Scientist: This site on BaeR, a transcriptional regulatory protein from Lachnospiraceae, mixes greasy and aromatic side chains with charged ones. How does a nanobody cover the first kind while accommodating the second?

The target is: MVGKSECTVTPTEFRLLKILAENKGKLLTYDVLLEQLWDCNGQFVDKHTLAVNINRLRKKIEDAEHKYISNVYGMGYQWVG

The starting nanobody, numbered sequentially rather than by an antibody scheme, is: QVQLVESGGGLVQAGGSLRLSCAASGYISSHYIMGWFRQAPGKEREGVAAMFWGNGKTLYADSVKGRFTISRDKGKNTVYLQMDSLKPEDTATYYCAAIDTGPYGSGEFQWGQGTQVTVSS

Computed backbone of the complex, before any changes:
């Protein structure tokens, strides 16, 4: 397939995209992201689960020419566009 | 900044189709992400489909995969949502959304006023 690609995203992945994009350039700490993403459910939220969702989102939106999400190691994530 | 105007909503029977349009006023740079969200009464607004304007990459919510298609006409600054095989569960107000993630963009979502889609059984 050449040109466009399409991916399916989970509700959490779509929320991550929205939160990171609307805070472009800001470091969003693990605690902030965990609170924002799982606040309405309030259960089973940790940095490992966040990292899994970030990695899945990256694989769906990034490629060699387009990097959007930076890991600020030990602190959180940032949309770098 | 852009202003967004949706159209194409309406009442349709289950199994039917609708095509939503969202015309943007202003310049759409390659850094934009444009897409569709929806909100049913009593529920939070949820993402439906998105398009990265620069490379044309598209994303779809699991619930609409294979039934909805996001597309664009760059010459008209318009994004479309073709909705096929509609279900009563798709009933919602549909909002066009855009965000400029580039260095000169505000980083704020711009929202349309919404267009109602009602799917009868």
């Amino acid at each position: 397939m050449v040109g466009k690609s399409e991916c399916t995203v989970t509700p959490t992945e779509f929320r991550l995209l929205k939160i990171l994009a609307e805070n472009k350039g800001k470091l969003l700490t693990y605690d902030v992201l965990l609170e924002q993403l799982w606040d309405c459910n309030g259960q089973f939220v940790d940095k490992h689960t966040l990292a899994v969702n970030i990695n899945r989102l990256r694989k769906k939106i990034e490629d060699a020419e387009h990097k959007y999400i930076s890991n600020v190691y030990g602190m959180g994530y940032q949309w770098v566009g | 900044q852009v202003q967004l105007v949706e159209s194409g909503g309406g009442l349709v029977q289950a199994g039917g189709s609708l095509r939503l349009s969202c015309a943007a006023s202003g310049y759409i740079s390659s850094h934009y992400i444009m897409g569709w969200f929806r909100q049913a009464p009593g529920k939070e607004r949820e993402g439906v489909a998105a398009m990265f304007w620069g490379n044309g990459k598209t994303l779809y919510a699991d619930s609409v995969k294979g039934r909805f298609t996001i597309s664009r006409d760059k010459g008209k600054n318009t994004v479309y949502l073709q909705m096929d095989s509609l279900k009563p569960e798709d009933t919602a107000t549909y909002y066009c959304a855009a965000i400029d993630t580039g260095p000169y963009g505000s980083g704020e979502f711009q929202w349309g006023q919404g267009t109602q889609v009602t799917v009868s059984s």

Colleague: Its CDR2 lies against the target's Ile61, Tyr68 and Trp79, and its CDR3 against Ala21, Glu22 and Lys24. All structures and binding effects here are computed, not measured. Each candidate is compared with the parent sequence, the best design so far.

Scientist: The binder's Ile99, in CDR3, rests on the target's Ala21 and Glu22. How would you classify isoleucine 99 to leucine?

Colleague: As strongly detrimental in the prediction. No reliable bound arrangement emerges. Leucine only moves a branch, so shape may matter more here than greasiness.

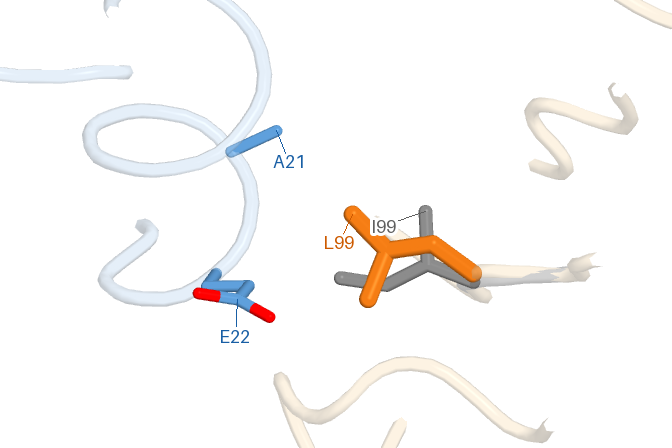
Isoleucine 99 to leucine beside Ala21 and Glu22, with the old side chain gray, the new one orange and target residues blue. These views use one predicted model apiece and draw its polar contacts as dashes; only those that persist from model to model count as bonds in the text.

Scientist: Phe109, also in CDR3, lies against the target's Lys18 and Glu22. Would phenylalanine 109 to arginine disrupt binding?

Colleague: Yes, predicted binding is severely disrupted, and the binder cannot be placed with confidence. Arginine might pair with Glu22, but it would also bring positive charge near Lys18.

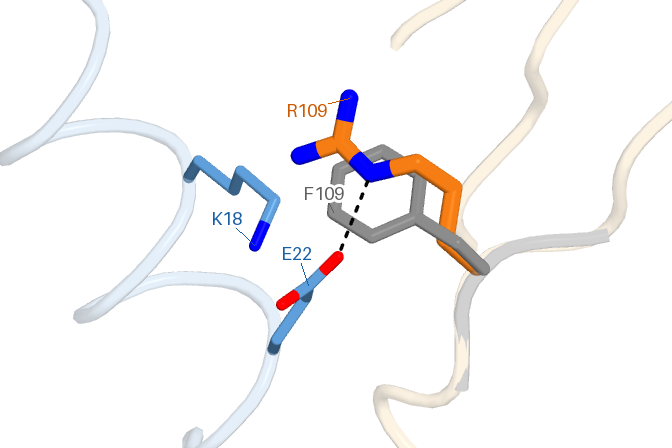
Phenylalanine 109 to arginine, with the target's Lys18 and Glu22.

Scientist: Take asparagine 55 to tyrosine with glycine 102 to aspartate. Asn55 in CDR2 touches the target's His66, and Gly102 in CDR3 makes a backbone hydrogen bond to its Lys24. How is the favourability of binding affected?

Colleague: It is predicted to go up, and this becomes the parent sequence. Tyr55 lies against the target's His66 and Tyr68 and hydrogen-bonds to Asp63 and the Ile61 backbone, while the binder's Lys57 leaves Ile61. Asp102 keeps the backbone bond. The ring's reach is a plausible cause, but the mutations share the credit.

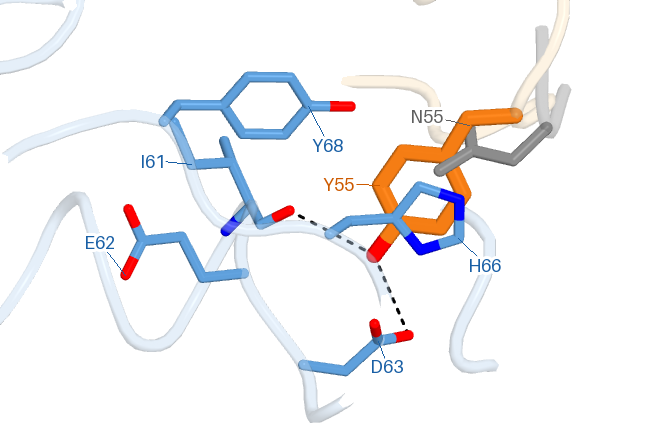
Asparagine 55 to tyrosine, with the target's Ile61, Glu62, Asp63, His66 and Tyr68.

Scientist: Thr101 in CDR3 touches the target's Trp79, and Phe109 still covers Lys18 and Glu22. Which way would threonine 101 to arginine with phenylalanine 109 to leucine move binding?

Colleague: Downward, by prediction. Arg101 reaches the target's Tyr68, Trp79 and Gly81 backbone, and Leu109 keeps phenylalanine's partners, but Tyr55 loses its bond to Ile61. The long arginine may unsettle CDR2, though its effect isn't isolated.

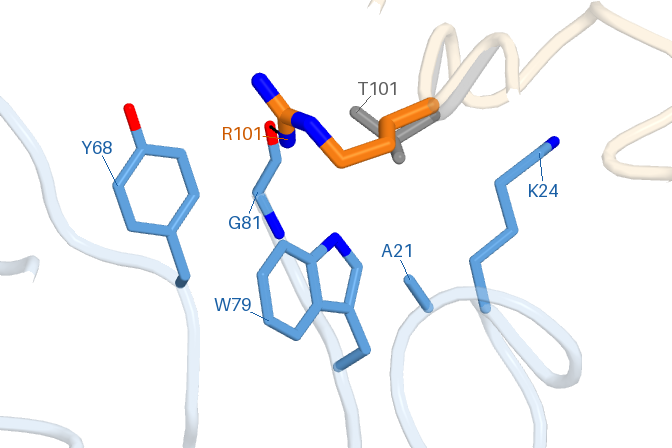
Threonine 101 to arginine, with the target's Ala21, Lys24, Tyr68, Trp79 and Gly81.

Scientist: In this parent, Ile99 only grazes the target's Ala21 and Glu22. With isoleucine 99 to tyrosine, would binding suffer?

Colleague: Yes, modelled binding suffers badly. Tyr99 presses on both and hydrogen-bonds to the Ala21 backbone. However, the binder's Phe52 loses Trp79, Tyr55 loses Tyr68, and Gly105 loses its bond to Lys24. The ring seems to gain local contact by shifting the rest of the interface.

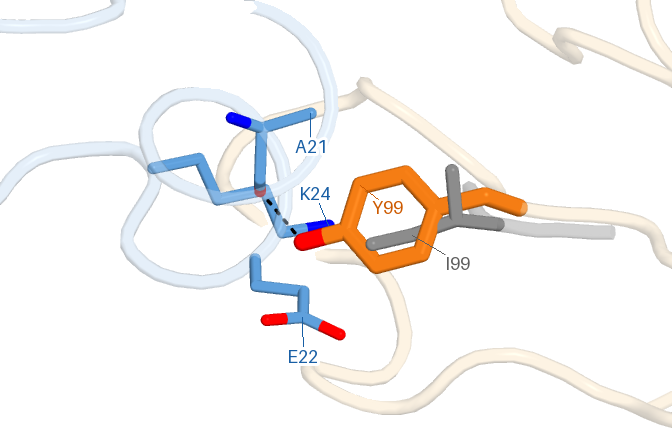
Isoleucine 99 to tyrosine, with the target's Ala21, Glu22 and Lys24.

Scientist: Ala50 in CDR2 touches the target's Phe14, and Thr101 its Trp79. Is alanine 50 to tyrosine with threonine 101 to phenylalanine enhancing, neutral or detrimental?

Colleague: Heavily detrimental, as computed, with no trustworthy complex. Both put rings where small residues already reach the target, so either could cause crowding.

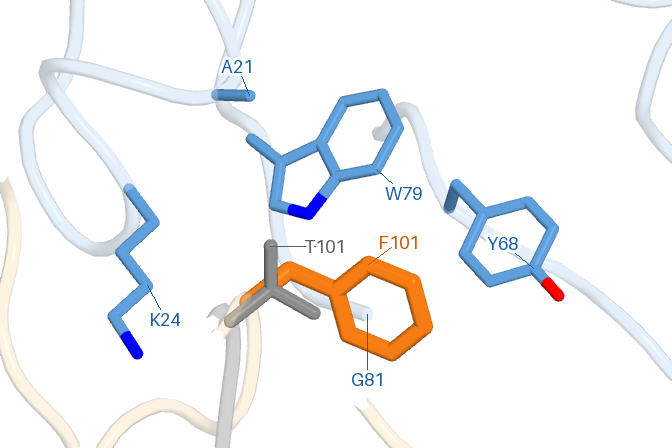
Threonine 101 to phenylalanine, with the target's Ala21, Lys24, Tyr68, Trp79 and Gly81.

Scientist: In CDR2, Gly56 skims the target's Ser5, and Leu59 sits against its Val9 and Ile61. Would glycine 56 to arginine with leucine 59 to phenylalanine disrupt binding?

Colleague: Yes, the predicted loss is large. Arg56 stays marginal and Phe59 adds contact with the target's Cys7, but the binder's Asp62 loses its backbone pairing with Val9. The ring may wedge the chains apart, or the loop may need glycine's flexibility.

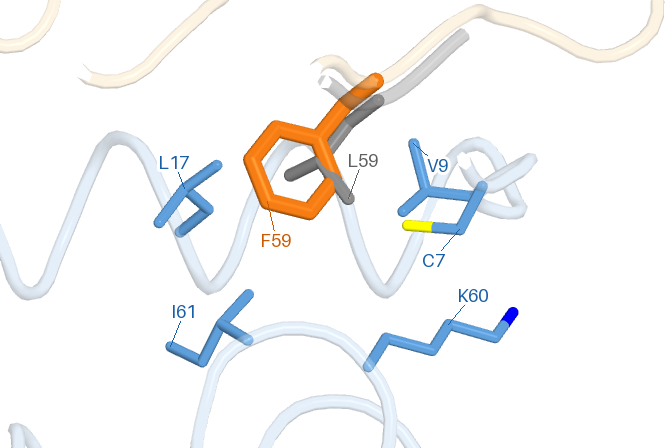
Leucine 59 to phenylalanine, with the target's Cys7, Val9, Leu17, Lys60 and Ile61.

Scientist: Tyr104 in CDR3 has no lasting target contact, while Phe109 meets Lys18 and Glu22. What do tyrosine 104 to tryptophan and phenylalanine 109 to histidine do to favourability?

Colleague: It is essentially unaffected in the model, so the parent stays. Trp104 finds no steady partner either. His109 keeps only Glu22, while Thr101 picks up the target's Ala21, so loss and gain may cancel.

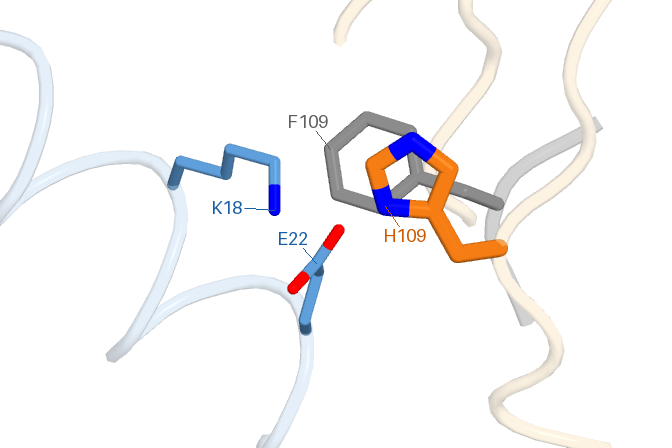
Phenylalanine 109 to histidine, with the target's Lys18 and Glu22.

Scientist: In what direction would threonine 101 to valine move binding, starting from that contact with the target's Trp79?

Colleague: Upward, the prediction says, and it is carried forward. Val101 touches both Ala21 and Trp79 and makes a backbone hydrogen bond to Trp79, although Gly105 lets go of Lys24. Replacing a hydroxyl with a methyl keeps the shape and may suit these nonpolar neighbours.

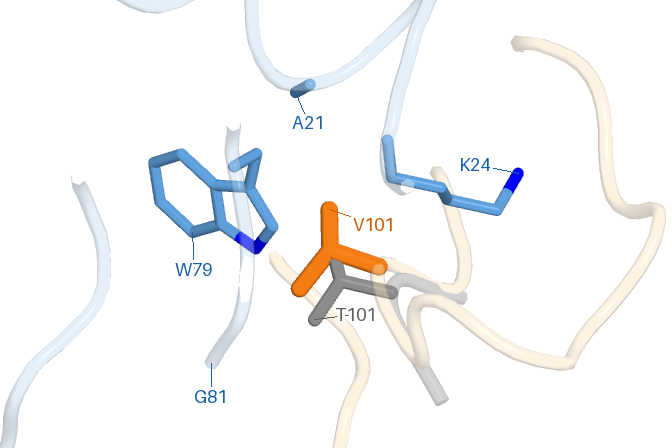
Threonine 101 to valine, with the target's Ala21, Lys24, Trp79 and Gly81.

Scientist: Ser106 in CDR3 brushes the target's Lys24, and Phe109 remains on Lys18 and Glu22. With serine 106 to threonine and phenylalanine 109 to leucine, would binding suffer?

Colleague: No, it is expected to improve, and both join the parent sequence. Thr106 and Leu109 keep the same partners, so the contacts don't explain the gain. Leucine may fit better along the carbon stems of those charged side chains, but threonine could contribute too.

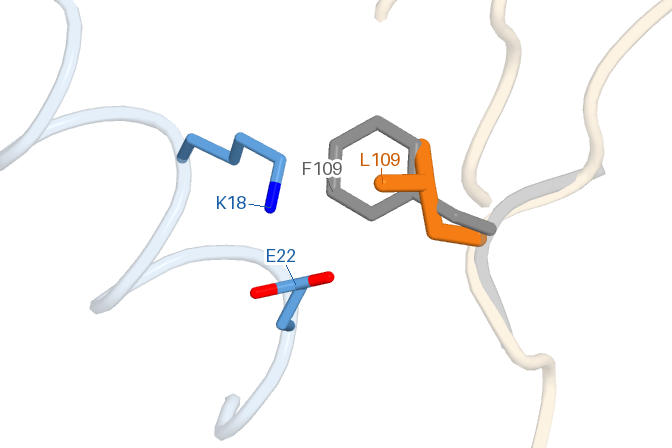
Phenylalanine 109 to leucine, with the target's Lys18 and Glu22.

Scientist: Tyr55 engages the target's Ile61, Asp63, His66 and Tyr68, while Asp102 now hardly meets Lys24. How would you classify tyrosine 55 to asparagine with aspartate 102 to glycine?

Colleague: As sharply detrimental to predicted affinity. Asn55 keeps only His66. Gly102 bonds to Lys24, and the binder's Lys57 trades the target's Lys60 for Ile61 and a salt bridge with Asp63. Yet the binder's Asp100 and Val101 lose backbone bonds to Lys24 and Trp79. This supports the earlier pair without separating its members.

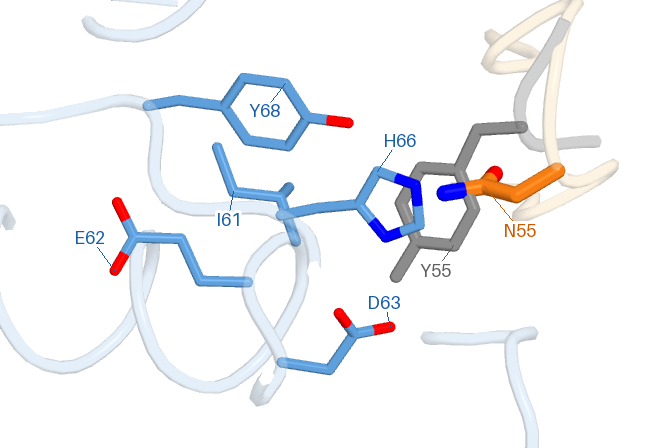
Tyrosine 55 to asparagine, with the target's Ile61, Glu62, Asp63, His66 and Tyr68.

Scientist: Phe52 in CDR2 nestles among the target's Ile61, Tyr68 and Trp79. Would phenylalanine 52 to isoleucine disrupt binding?

Colleague: Yes, drastically, in the prediction. Ile52 reaches only Tyr68, and Tyr55 loses its bond to Ile61. New backbone pairing of the binder's Thr58 with the target's Ser5 and Cys7 doesn't compensate. Spanning this cluster probably takes a broad, flat ring.

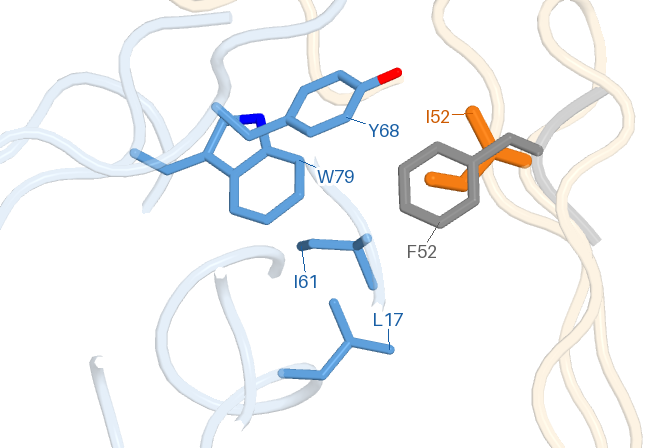
Phenylalanine 52 to isoleucine, with the target's Leu17, Ile61, Tyr68 and Trp79.

Scientist: With Phe52 in that cluster and Thr106 just skirting the target's Lys24, how does favourability respond to phenylalanine 52 to methionine plus threonine 106 to isoleucine?

Colleague: The computed favourability falls steeply, and no convincing bound structure appears. That fits a need for the ring at 52, although Ile106 may share the blame.

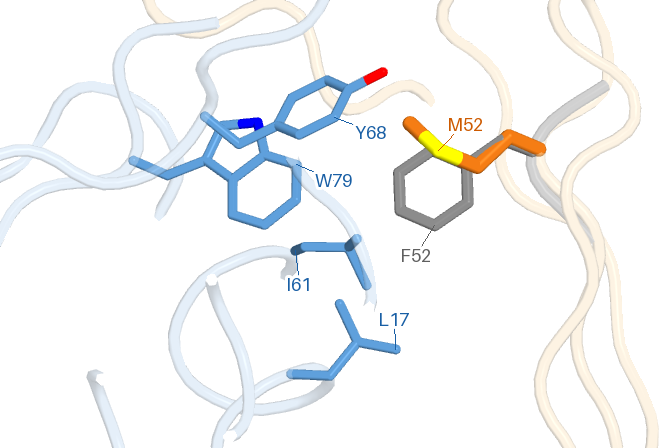
Phenylalanine 52 to methionine, laid onto the earlier design's pose, with the target's Leu17, Ile61, Tyr68 and Trp79.

Scientist: Leu109 lies along the target's Lys18 and Glu22. Which way would leucine 109 to histidine move binding?

Colleague: Downward, as modelled. His109 keeps Glu22 but loses Lys18, while the binder's Lys57 gains Cys7. A polar ring probably covers lysine's stem less well. Histidine did match phenylalanine earlier, but alongside Trp104 and in a different parent.

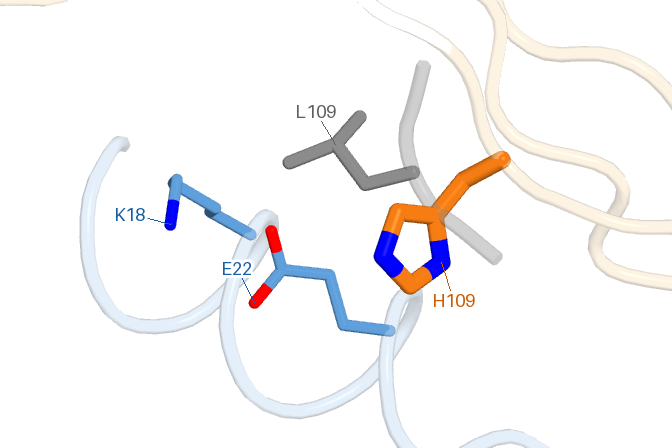
Leucine 109 to histidine, with the target's Lys18 and Glu22.

Scientist: From those same Leu109 contacts, and Asp102's faint touch on the target's Lys24, would binding suffer with aspartate 102 to methionine and leucine 109 to proline?

Colleague: Yes, it is predicted to weaken. Met102 stays peripheral, and Pro109 loses Lys18, despite added CDR2 contacts with the target's Ser5 and Cys7. Proline may be too short or too rigid, though removing aspartate's charge could also matter.

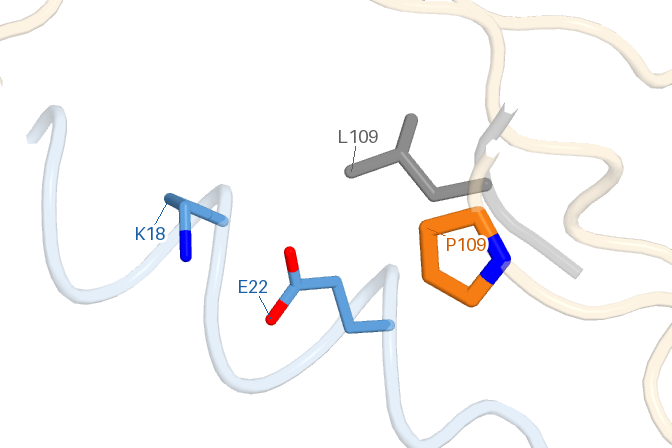
Leucine 109 to proline, with the target's Lys18 and Glu22.

Scientist: Val101 touches the target's Ala21 and Trp79, with a backbone bond to the latter. Where would you class valine 101 to threonine?

Colleague: As neutral in the prediction, so valine stays. Thr101 loses the bond but touches both residues. Valine's earlier advantage therefore seems to depend on context, with the small, branched shape mattering more.

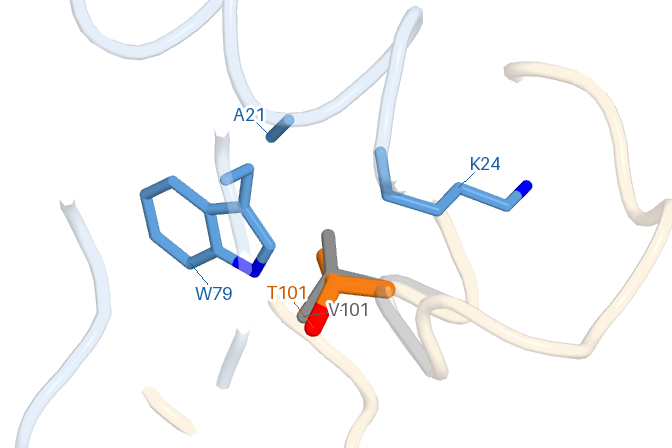
Valine 101 to threonine, with the target's Ala21, Lys24 and Trp79.

Scientist: Tyr55 bonds to the target's Asp63 and Ile61 backbone and leans on His66 and Tyr68. Would tyrosine 55 to histidine disrupt binding?

Colleague: No, modelled binding looks undisturbed, and the parent is retained. His55 stays against His66 and hydrogen-bonds to Tyr68, while the binder's Thr58 gains contacts with Ser5 and Glu6. Tyrosine's particular bonds appear replaceable when another polar ring occupies the spot.

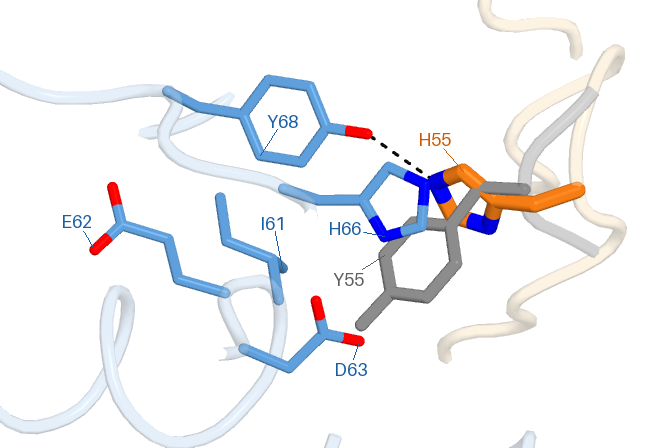
Tyrosine 55 to histidine, with the target's Ile61, Glu62, Asp63, His66 and Tyr68.

Scientist: Thr106 scarcely reaches the target's Lys24. How does threonine 106 to arginine affect favourability?

Colleague: The predicted value holds about level, so threonine stays. Arg106 is just as marginal, and its charge probably remains in solvent.

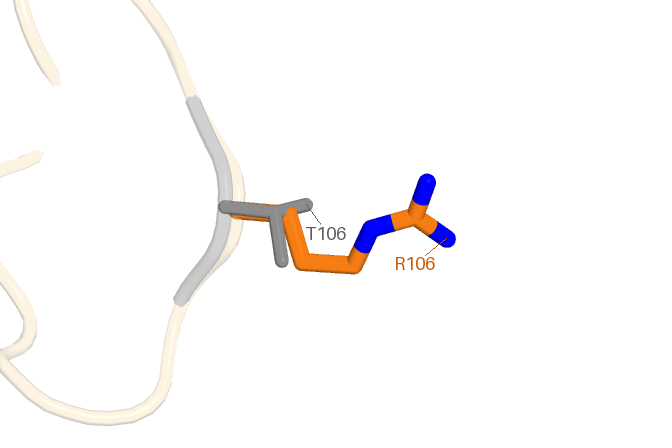
Threonine 106 to arginine, with no target residue close enough to be drawn.

Scientist: Which design comes out best overall?

Colleague: The one carrying Tyr55, Val101, Asp102, Thr106 and Leu109. Its modelled interface is confident, and it is predicted to bind far better than the start.

Its sequence is: QVQLVESGGGLVQAGGSLRLSCAASGYISSHYIMGWFRQAPGKEREGVAAMFWGYGKTLYADSVKGRFTISRDKGKNTVYLQMDSLKPEDTATYYCAAIDVDPYGTGELQWGQGTQVTVSS

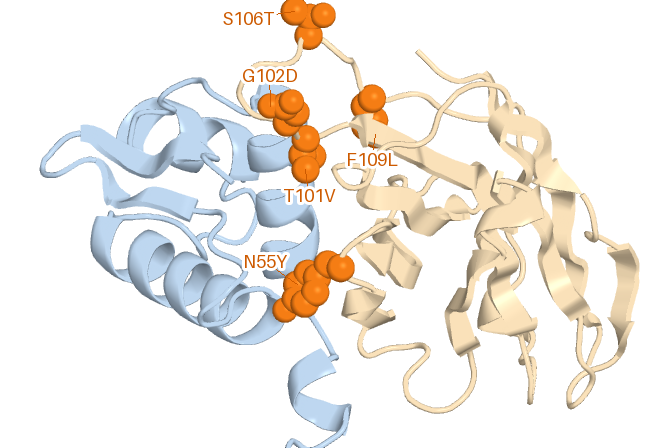
The final complex, with the target pale blue, the binder pale orange and side chains that differ from the start as orange spheres.

Scientist: So what does this target want from a binder?

Colleague: The predictions favor phenylalanine at binder position 52, spanning the target's Ile61, Tyr68 and Trp79, and a polar ring, tyrosine or histidine, at 55 beside His66. In CDR3 they favor isoleucine at 99, a small branched residue at 101 against Ala21 and Trp79, and leucine at 109 across Lys18 and Glu22. Position 106 accepts threonine or arginine.

The favored design also keeps backbone pairing between the binder's Tyr60 and Asp62 and the target's Cys7 to Val9 stretch, plus a salt bridge from the binder's Glu44 to Arg15. The predictions argue against losing the ring at 52, putting leucine or tyrosine at 99, or putting arginine at 109. Extra bulk at 50, 56, 59 and 101 is suspect too, though that evidence comes only from paired mutations.